# Tuning a minibinder against a bacterial Aha1-like domain

The starting design is a 93-residue helical minibinder that rests its third and fourth helices on the strands and adjoining loops of a bacterial protein containing an Activator of Hsp90 ATPase homologue 1/2-like C-terminal domain. All structures and binding effects here are inferred by computation rather than observed.

Target sequence: MESVINKDTKTLVITAEFDAGRDMVWRALTERDLMRQWYFDLAEFRAEVGFKFEFWAGDDHGKRWKHLCEVTDVEPETKIGYTWKYDGYSGISHVLFELFDAKGGTLLKLTHSGIDTFPADVPELALHNFETGWNHIIDNSLKNFLEKK

Starting binder sequence: SENYNLSPEELDRYLDDLRADYPGNPQLAKDVRKAIKKALKEAAAGNYDEASDLLIDAIRFIAKIKRNNPYQEDSQALVTLLLFAFDVRAKVQ

Predicted structure:
């Protein structure tokens, strides 16, 4: 697993390889009952452009953040992307998961762009905090979920 | 999505910069150059499966350079070439 920041576009990119095939990784990213085991506990998820969803997630200090999302990109077993913003805060970002066949499994690329549109005076919404959170979610939570199947 | 369409001159410059930015990894830098150049040649010939495999190799070689230099900030060349390899692979897959 690698994480890089494109400083010119202020975009976070995370790459990871999994032994699981693209069909299994796709299900982990798009099936609500699987997502709740490793990602976030969404009430509902449908991989359909225009589908809106929201969820609360806490930080390490007890603050709860209401995420507001809308699906923008769907290509089965290939990509799923959605907008990502916070209720009560300006700015809108975009999260894109892309899946590639790789010898021995799947290569995942996560791209989180537009983080720099969030208020600069809210340190919890800084790029490095997203990098830390995504590194844990992808390299720990998703990897453990897929390897135990 | 980012547009990482590099001219041949820009690609060569970033490949030169990758080697210069990570002088402790000269063979990996050569491996990146070889993999990307051959991948583009295979893609132009319509050999998309071969191009895709070579781009995965390039991505893995770039990742090794990064892992070998854990205290060095990622150079612009490293990030640009990594994202370029992903962009080309998306187009041939």
């Amino acid at each position: 697993m690698e994480s890089v920041i494109n400083k010119d576009t202020k975009t976070l990119v995370i790459t990871a390889e999994f032994d699981a095939g693209r069909d299994m990784v796709w299900r982990a990213l798009t099936e609500r009952d699987l997502m709740r085991q490793w990602y976030f506990d969404l009430a509902e998820f449908r991989a359909e452009v225009g589908f809106k969803f929201e969820f609360w997630a806490g930080d390490d200090h007890g603050k709860r953040w209401k995420h507001l999302c809308e699906v923008t990109d769907v290509e089965p077993e290939t990509k799923i992307g959605y907008t990502w913003k916070y209720d009560g805060y300006s700015g809108i970002s975009h999260v894109l998961f892309e899946l590639f066949d790789a010898k021995g499994g799947t290569l995942l690329k996560l791209t989180h762009s537009g983080i720099d549109t969030f208020p600069a005076d809210v340190p919890e919404l800084a790029l490095h905090n997203f990098e830390t959170g995504w590194n844990h979610i992808i390299d720990n939570s998703l990897k453990n979920f897929l390897e135990k199947k | 999505s980012e547009n990482y369409n590099l001219s041949p001159e820009e690609l060569d410059r970033y490949l030169d910069d990758l080697r210069a930015d990570y002088p402790g990894n000269p063979q990996l830098a050569k491996d990146v150059r070889k993999a990307i150049k051959k991948a583009l040649k295979e893609a132009a010939a319509g050999n998309y499966d071969e191009a895709s495999d070579l781009l995965i190799d390039a991505i893995r070689f770039i990742a090794k350079i990064k892992r070998n230099n854990p205290y060095q900030e990622d150079s612009q060349a490293l990030v640009t070439l990594l994202l370029f390899a992903f962009d080309v692979r998306a187009k041939v897959q």

Helix 4 lays mostly hydrophobic side chains across the target's Val4, Val13, Phe100 and Leu107, while helix 3 forms salt bridges with the target's Glu2 and Glu17. Every mutation is made in the binder and judged against the working design, the best so far.

## p.Val79His

Val79, in helix 4, sits against the target's Val4 and Asn6. What happens when histidine takes its place?

Predicted affinity decreases sharply, and no reliable binding arrangement emerges. A larger, polar ring probably fits poorly where a compact hydrophobic group sat. The starting sequence remains the working design.

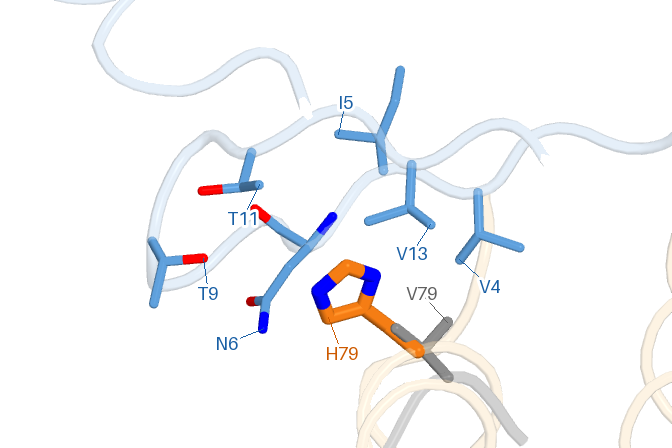
The site of p.Val79His near target Val4, Asn6 and Val13, with the old side chain gray, the new one orange and target residues blue. The close-ups each come from a single predicted structure, whose polar contacts are dashed; the text counts only contacts that most of the models share.

## p.Glu2Tyr and p.Phe86Tyr

The binder's Glu2, in a loop, hydrogen-bonds to target Thr9. Phe86, in helix 4, nestles among target Thr15, Phe100, Leu107 and Lys109. How do two tyrosines fare?

The modelled interface deteriorates badly, leaving the binder's placement uncertain. Burying a hydroxyl at 86 could be costly, but either mutation may be responsible. Neither is kept.

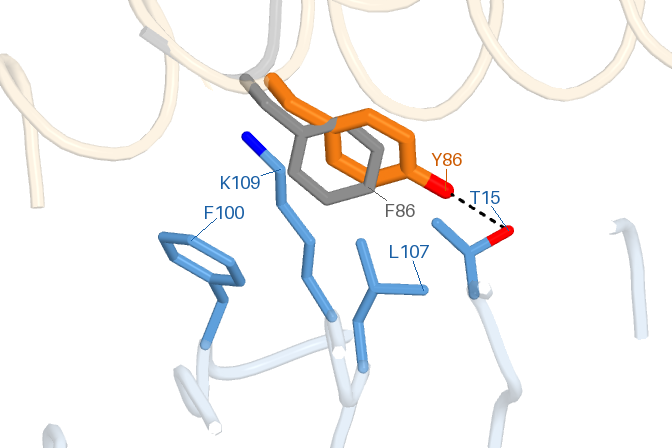
p.Phe86Tyr among target Thr15, Phe100, Leu107 and Lys109.

## p.Arg60Tyr and p.Glu73Thr

Arg60, in helix 3, pairs with target Glu17, and the loop residue Glu73 pairs with target Lys7. What comes of making both neutral?

This design is predicted to bind far more weakly and is dropped. It finds no dependable position, plausibly because two salt bridges become impossible at once.

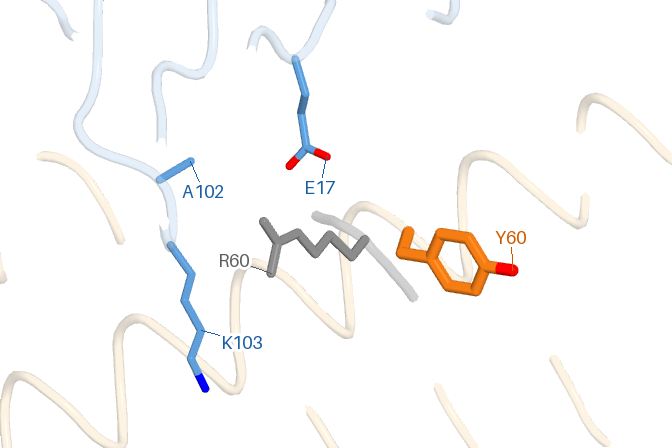
p.Arg60Tyr beside target Glu17, Ala102 and Lys103.

## p.Arg67Tyr and p.Phe86Glu

Arg67, in helix 3, forms a salt bridge with target Glu2, while Phe86 covers the patch around target Phe100. How does moving the aromatic ring to 67 and placing an acid at 86 work out?

The pair comes out far behind in the prediction and is discarded. No convincing complex forms. A carboxylate among hydrophobic neighbours is a likely burden, although the lost positive charge may matter too.

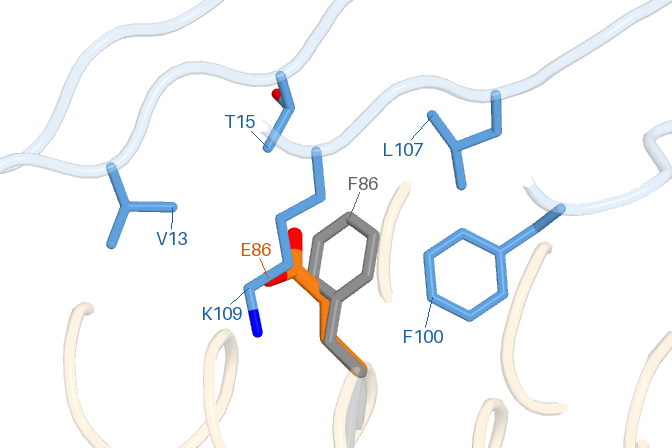
p.Phe86Glu near target Phe100, Leu107 and Lys109, with the variant laid onto the earlier design's pose.

## p.Arg67Lys

Lysine preserves the charge with which Arg67 meets target Glu2. Are the two interchangeable?

Predicted affinity decreases, so arginine stays. Lys67 only grazes Glu2, and the binder's Ile59 and Gln93 lose their packing against target Leu107 and Phe100, respectively. Arginine's longer reach and broad, flat tip may suit this gap better.

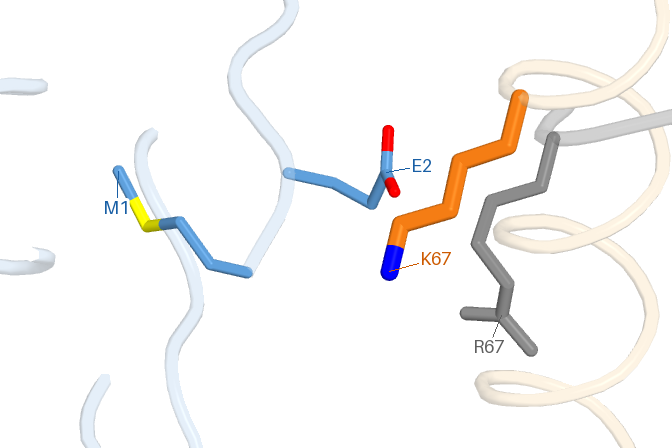
p.Arg67Lys next to target Met1 and Glu2.

## p.Ser7Thr and p.Ala29Val

Neither the binder's Ser7, in a loop, nor its Ala29, in helix 2, touches the target consistently. What does slightly enlarging both do?

The modelled interface improves greatly, and this becomes the working design. The new residues also lack steady target contacts, so contacts do not explain the gain. One or both may steady the binder's own fold.

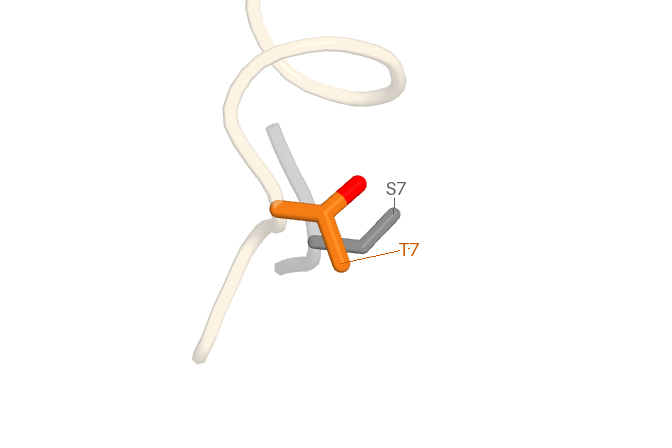
p.Ser7Thr, with no target residue close enough to be drawn.

## p.Asp53Glu and p.Glu73Lys

Asp53, in helix 3, rests against target Lys103, and Glu73 pairs with target Lys7. How does the design respond to lengthening one acid and reversing the other's charge?

It is predicted to bind much more weakly and is set aside. Its docking is unresolved. Repulsion between Lys73 and target Lys7 is a reasonable suspect, though Glu53 is not tested alone.

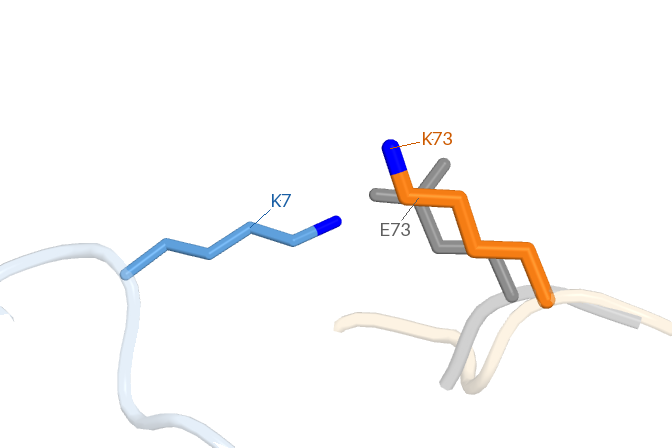
p.Glu73Lys beside target Lys7.

## p.Arg67Lys with Thr7 and Val29 present

In the current working design, Arg67 both leans on target Glu2 and forms a salt bridge with it. What does lysine do in this setting?

It is expected to hurt severely, and arginine is retained. Lys67 again hardly reaches Glu2, suggesting that shape matters here as well as charge.

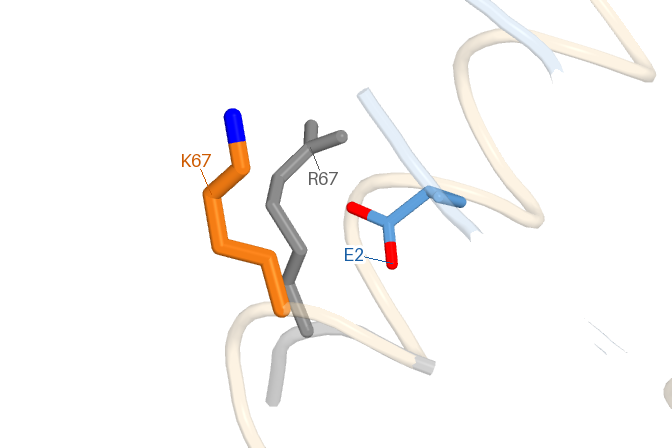
p.Arg67Lys facing target Glu2.

## p.Phe86Tyr and p.Ala90Lys

Phe86 and Ala90 lie one helical turn apart, and both touch target Phe100. What follows from making them more polar?

Predicted affinity decreases steeply, and both mutations are rejected. Tyr86 keeps phenylalanine's neighbours. Lys90 gives up Phe100 and pairs with target Glu98, but also approaches target Lys79. Repulsion, lost packing or a buried hydroxyl could outweigh the new salt bridge.

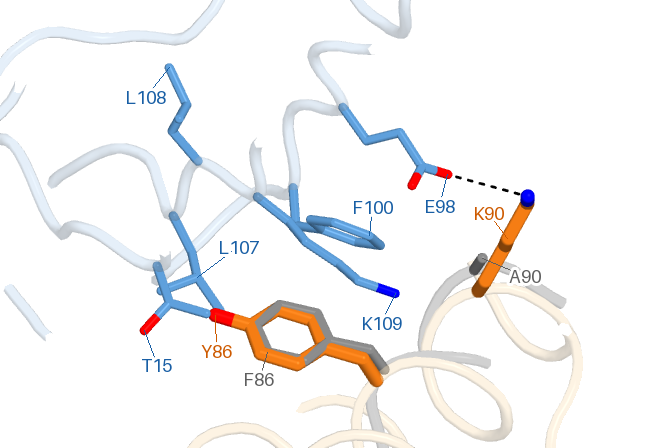
p.Phe86Tyr and p.Ala90Lys near target Glu98, Phe100, Leu107 and Lys109.

## p.Ala63Leu

Ala63, in helix 3, touches target Glu2 with only a methyl group. How does a larger hydrophobic side chain fare?

It comes out ahead in the prediction and joins the working design. Leu63 still contacts Glu2 and probably fills the space more fully. The binder's Arg67 loses its salt bridge while still touching Glu2, so that bridge alone is unlikely to explain the preference for arginine.

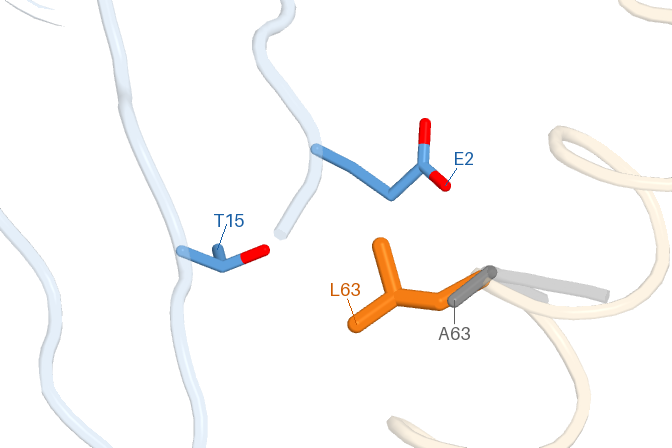
p.Ala63Leu beside target Glu2 and Thr15.

## p.Lys66Arg and p.Leu82Trp

Lys66, in helix 3, lies along target Glu2 and Val4 and hydrogen-bonds to the backbone of target Ser3. Leu82, in helix 4, also meets Val4. What does enlarging both achieve?

The modelled interface deteriorates markedly, so neither is adopted. Arg66 gains a salt bridge to Glu2, and Trp82 spreads across target Glu2, Val4 and Thr15. However, the binder shifts, and its Asp53, Ile56 and Asp57 lose contacts with target Ala102 and Lys103. Extra bulk at one end may pry the other loose.

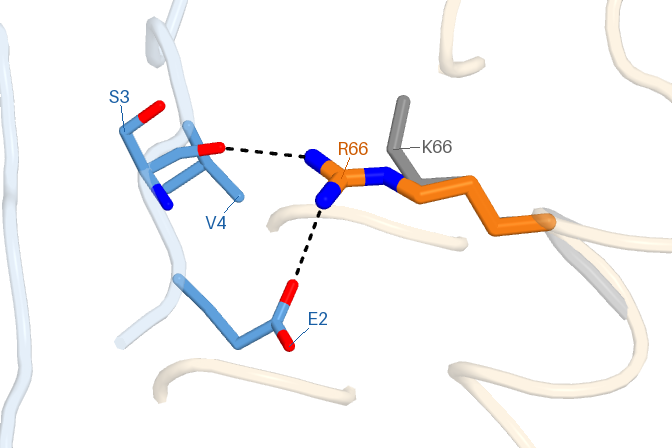
p.Lys66Arg near target Glu2, Ser3 and Val4, with the old binder laid onto the new pose.

## p.Leu63Ala and p.Leu78Phe

Leu63 contacts target Glu2, whereas Leu78, in helix 4, has no lasting target contact. What if the first shrinks and the second grows?

The result falls far behind in the prediction, has no trustworthy placement and is abandoned. The otherwise identical design with Ala63 and Leu78 docks well, which points to Phe78. Its ring may disturb the binder's own packing.

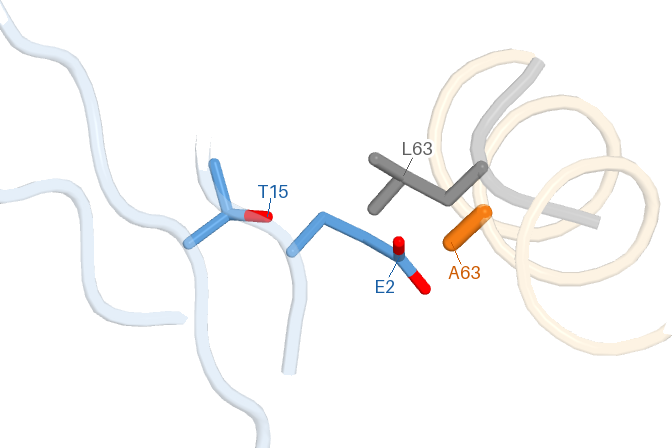
p.Leu63Ala near target Glu2 and Thr15.

## p.Arg60Phe and p.Leu63Gln

Besides pairing with target Glu17, Arg60 now hydrogen-bonds to the backbone of target Ala102, although it lies near the like-charged Lys103. Leu63 rests on target Glu2. How do an aromatic ring and an amide compare?

Predicted affinity decreases, and the working design stands. Phe60 contacts target Glu17, Lys103 and Leu107, Gln63 hydrogen-bonds to target Thr15, and Arg67 regains its salt bridge. These gains may not repay the loss of Arg60's polar bonds and of Asp53's contact with Lys103.

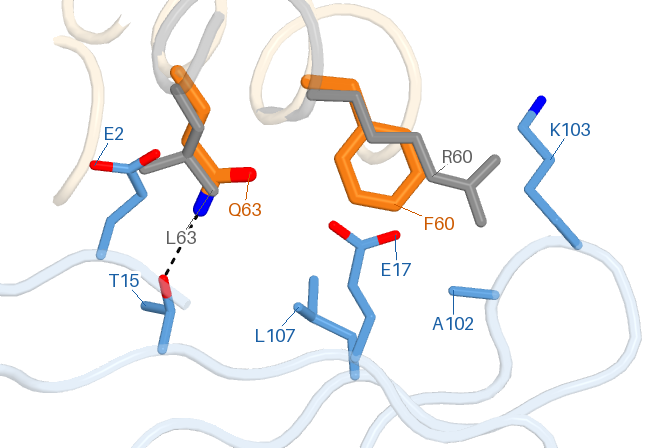
p.Arg60Phe and p.Leu63Gln among target Glu2, Thr15, Glu17, Lys103 and Leu107.

## p.Arg67Tyr and p.Phe86Trp

Arg67 leans on target Glu2, and Phe86 occupies the patch beside target Phe100 and Leu107. What do larger rings bring?

Together they are expected to hurt substantially and are left out. Tyr67 turns to target Met1, while Trp86 keeps the old neighbours and adds a hydrogen bond to target Thr15. The binder moves, and Asp53, Ile56 and Asp57 again lose their contacts with target Ala102 and Lys103. The rings may fit only by displacing the helices.

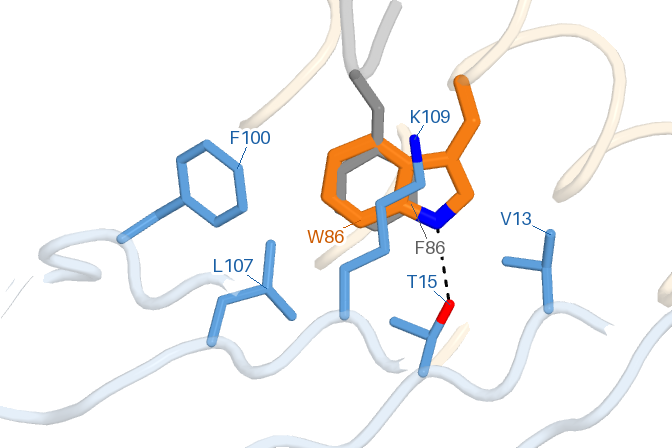
p.Phe86Trp amid target Val13, Thr15, Phe100, Leu107 and Lys109.

## p.Asp53Val and p.Leu82Ile

Asp53 touches target Lys103, and Leu82 touches target Val4. How do side chains that branch closer to the backbone perform?

The design is predicted to bind more weakly and is not carried forward. Neither new residue holds a steady contact, and the binder's Asp57 and Arg60 lose their bonds to target Lys103 and Ala102, respectively. Valine offers lysine no opposite charge, and isoleucine may be the wrong shape to reach Val4.

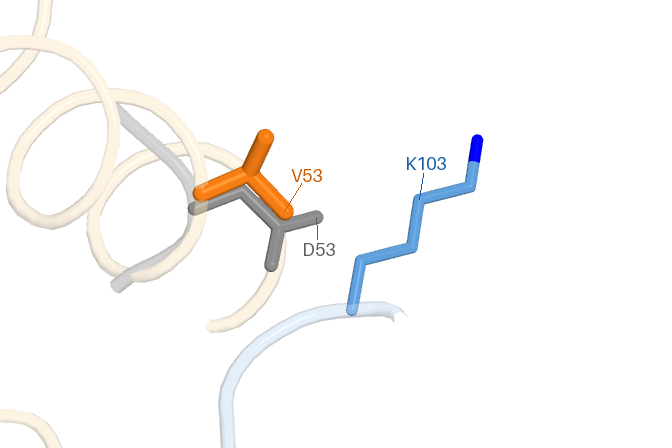
p.Asp53Val near target Lys103.

## p.Gln76Arg and p.Arg89Leu

In helix 4, Gln76 just brushes target Asp8, while Arg89 lies on target Phe100 and hydrogen-bonds to the backbone of target Asp101. What comes of relocating the positive charge?

Predicted affinity increases, and both mutations enter the working design. Arg76 forms a salt bridge with Asp8, and Leu89 keeps the Phe100 contact without the hydrogen bond. Elsewhere, Asp53 replaces Asp57 as the partner of target Lys103, Leu63 reaches target Thr15, and Arg67 pairs with target Glu2 again, while Arg60 loses its bond to target Ala102. Both new residues seem well matched to their neighbours, but their contributions cannot be separated.

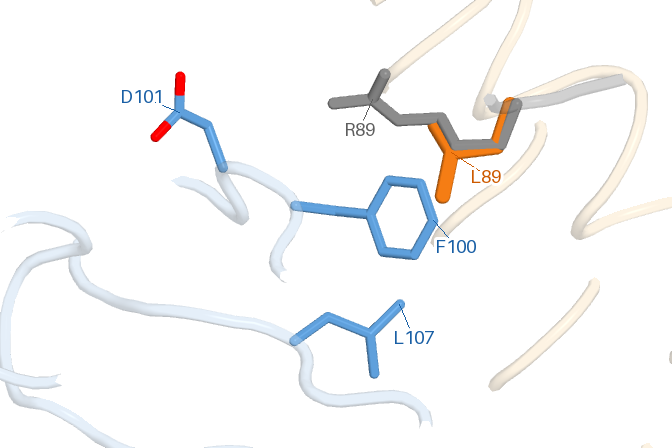
p.Arg89Leu beside target Phe100, Asp101 and Leu107.

## What this target wants

The best design carries p.Ser7Thr, p.Ala29Val, p.Ala63Leu, p.Gln76Arg and p.Arg89Leu. It comes out far ahead of the start in the prediction, with a confidently modelled interface.

Final binder sequence: SENYNLTPEELDRYLDDLRADYPGNPQLVKDVRKAIKKALKEAAAGNYDEASDLLIDAIRFILKIKRNNPYQEDSRALVTLLLFAFDVLAKVQ

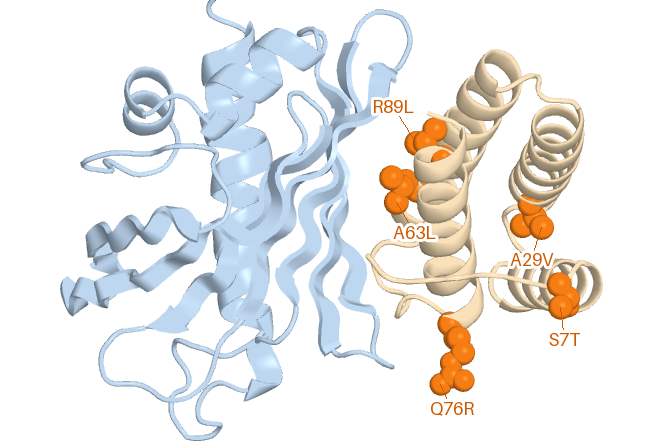
The whole final complex, with the target pale blue, the binder pale orange and side chains that differ from the start as orange spheres.

The predictions favor a snug hydrophobic face on helix 4. The binder's Val79, Leu82 and Leu83 cover target Val4, Asn6 and Val13, while its Phe86, Leu89 and Ala90 gather around target Phe100. On helix 3, they favor leucine at 63, with Lys66 retained against the target's first strand.

Around this core, they favor complementary charges: binder Asp53 with target Lys103, Arg60 with Glu17, Arg67 with Glu2, Glu73 with Lys7, and Arg76 with Asp8. Thr7 and Val29 are favored as a pair despite making no steady target contact.

The clearest things to avoid in these models are histidine at 79, lysine at 67 and phenylalanine at 78. Paired mutations also argue, less directly, against replacing Phe86, removing the charges at 53, 60 or 73, and adding bulk that gains local contacts while loosening the binder's hold on target Ala102 and Lys103.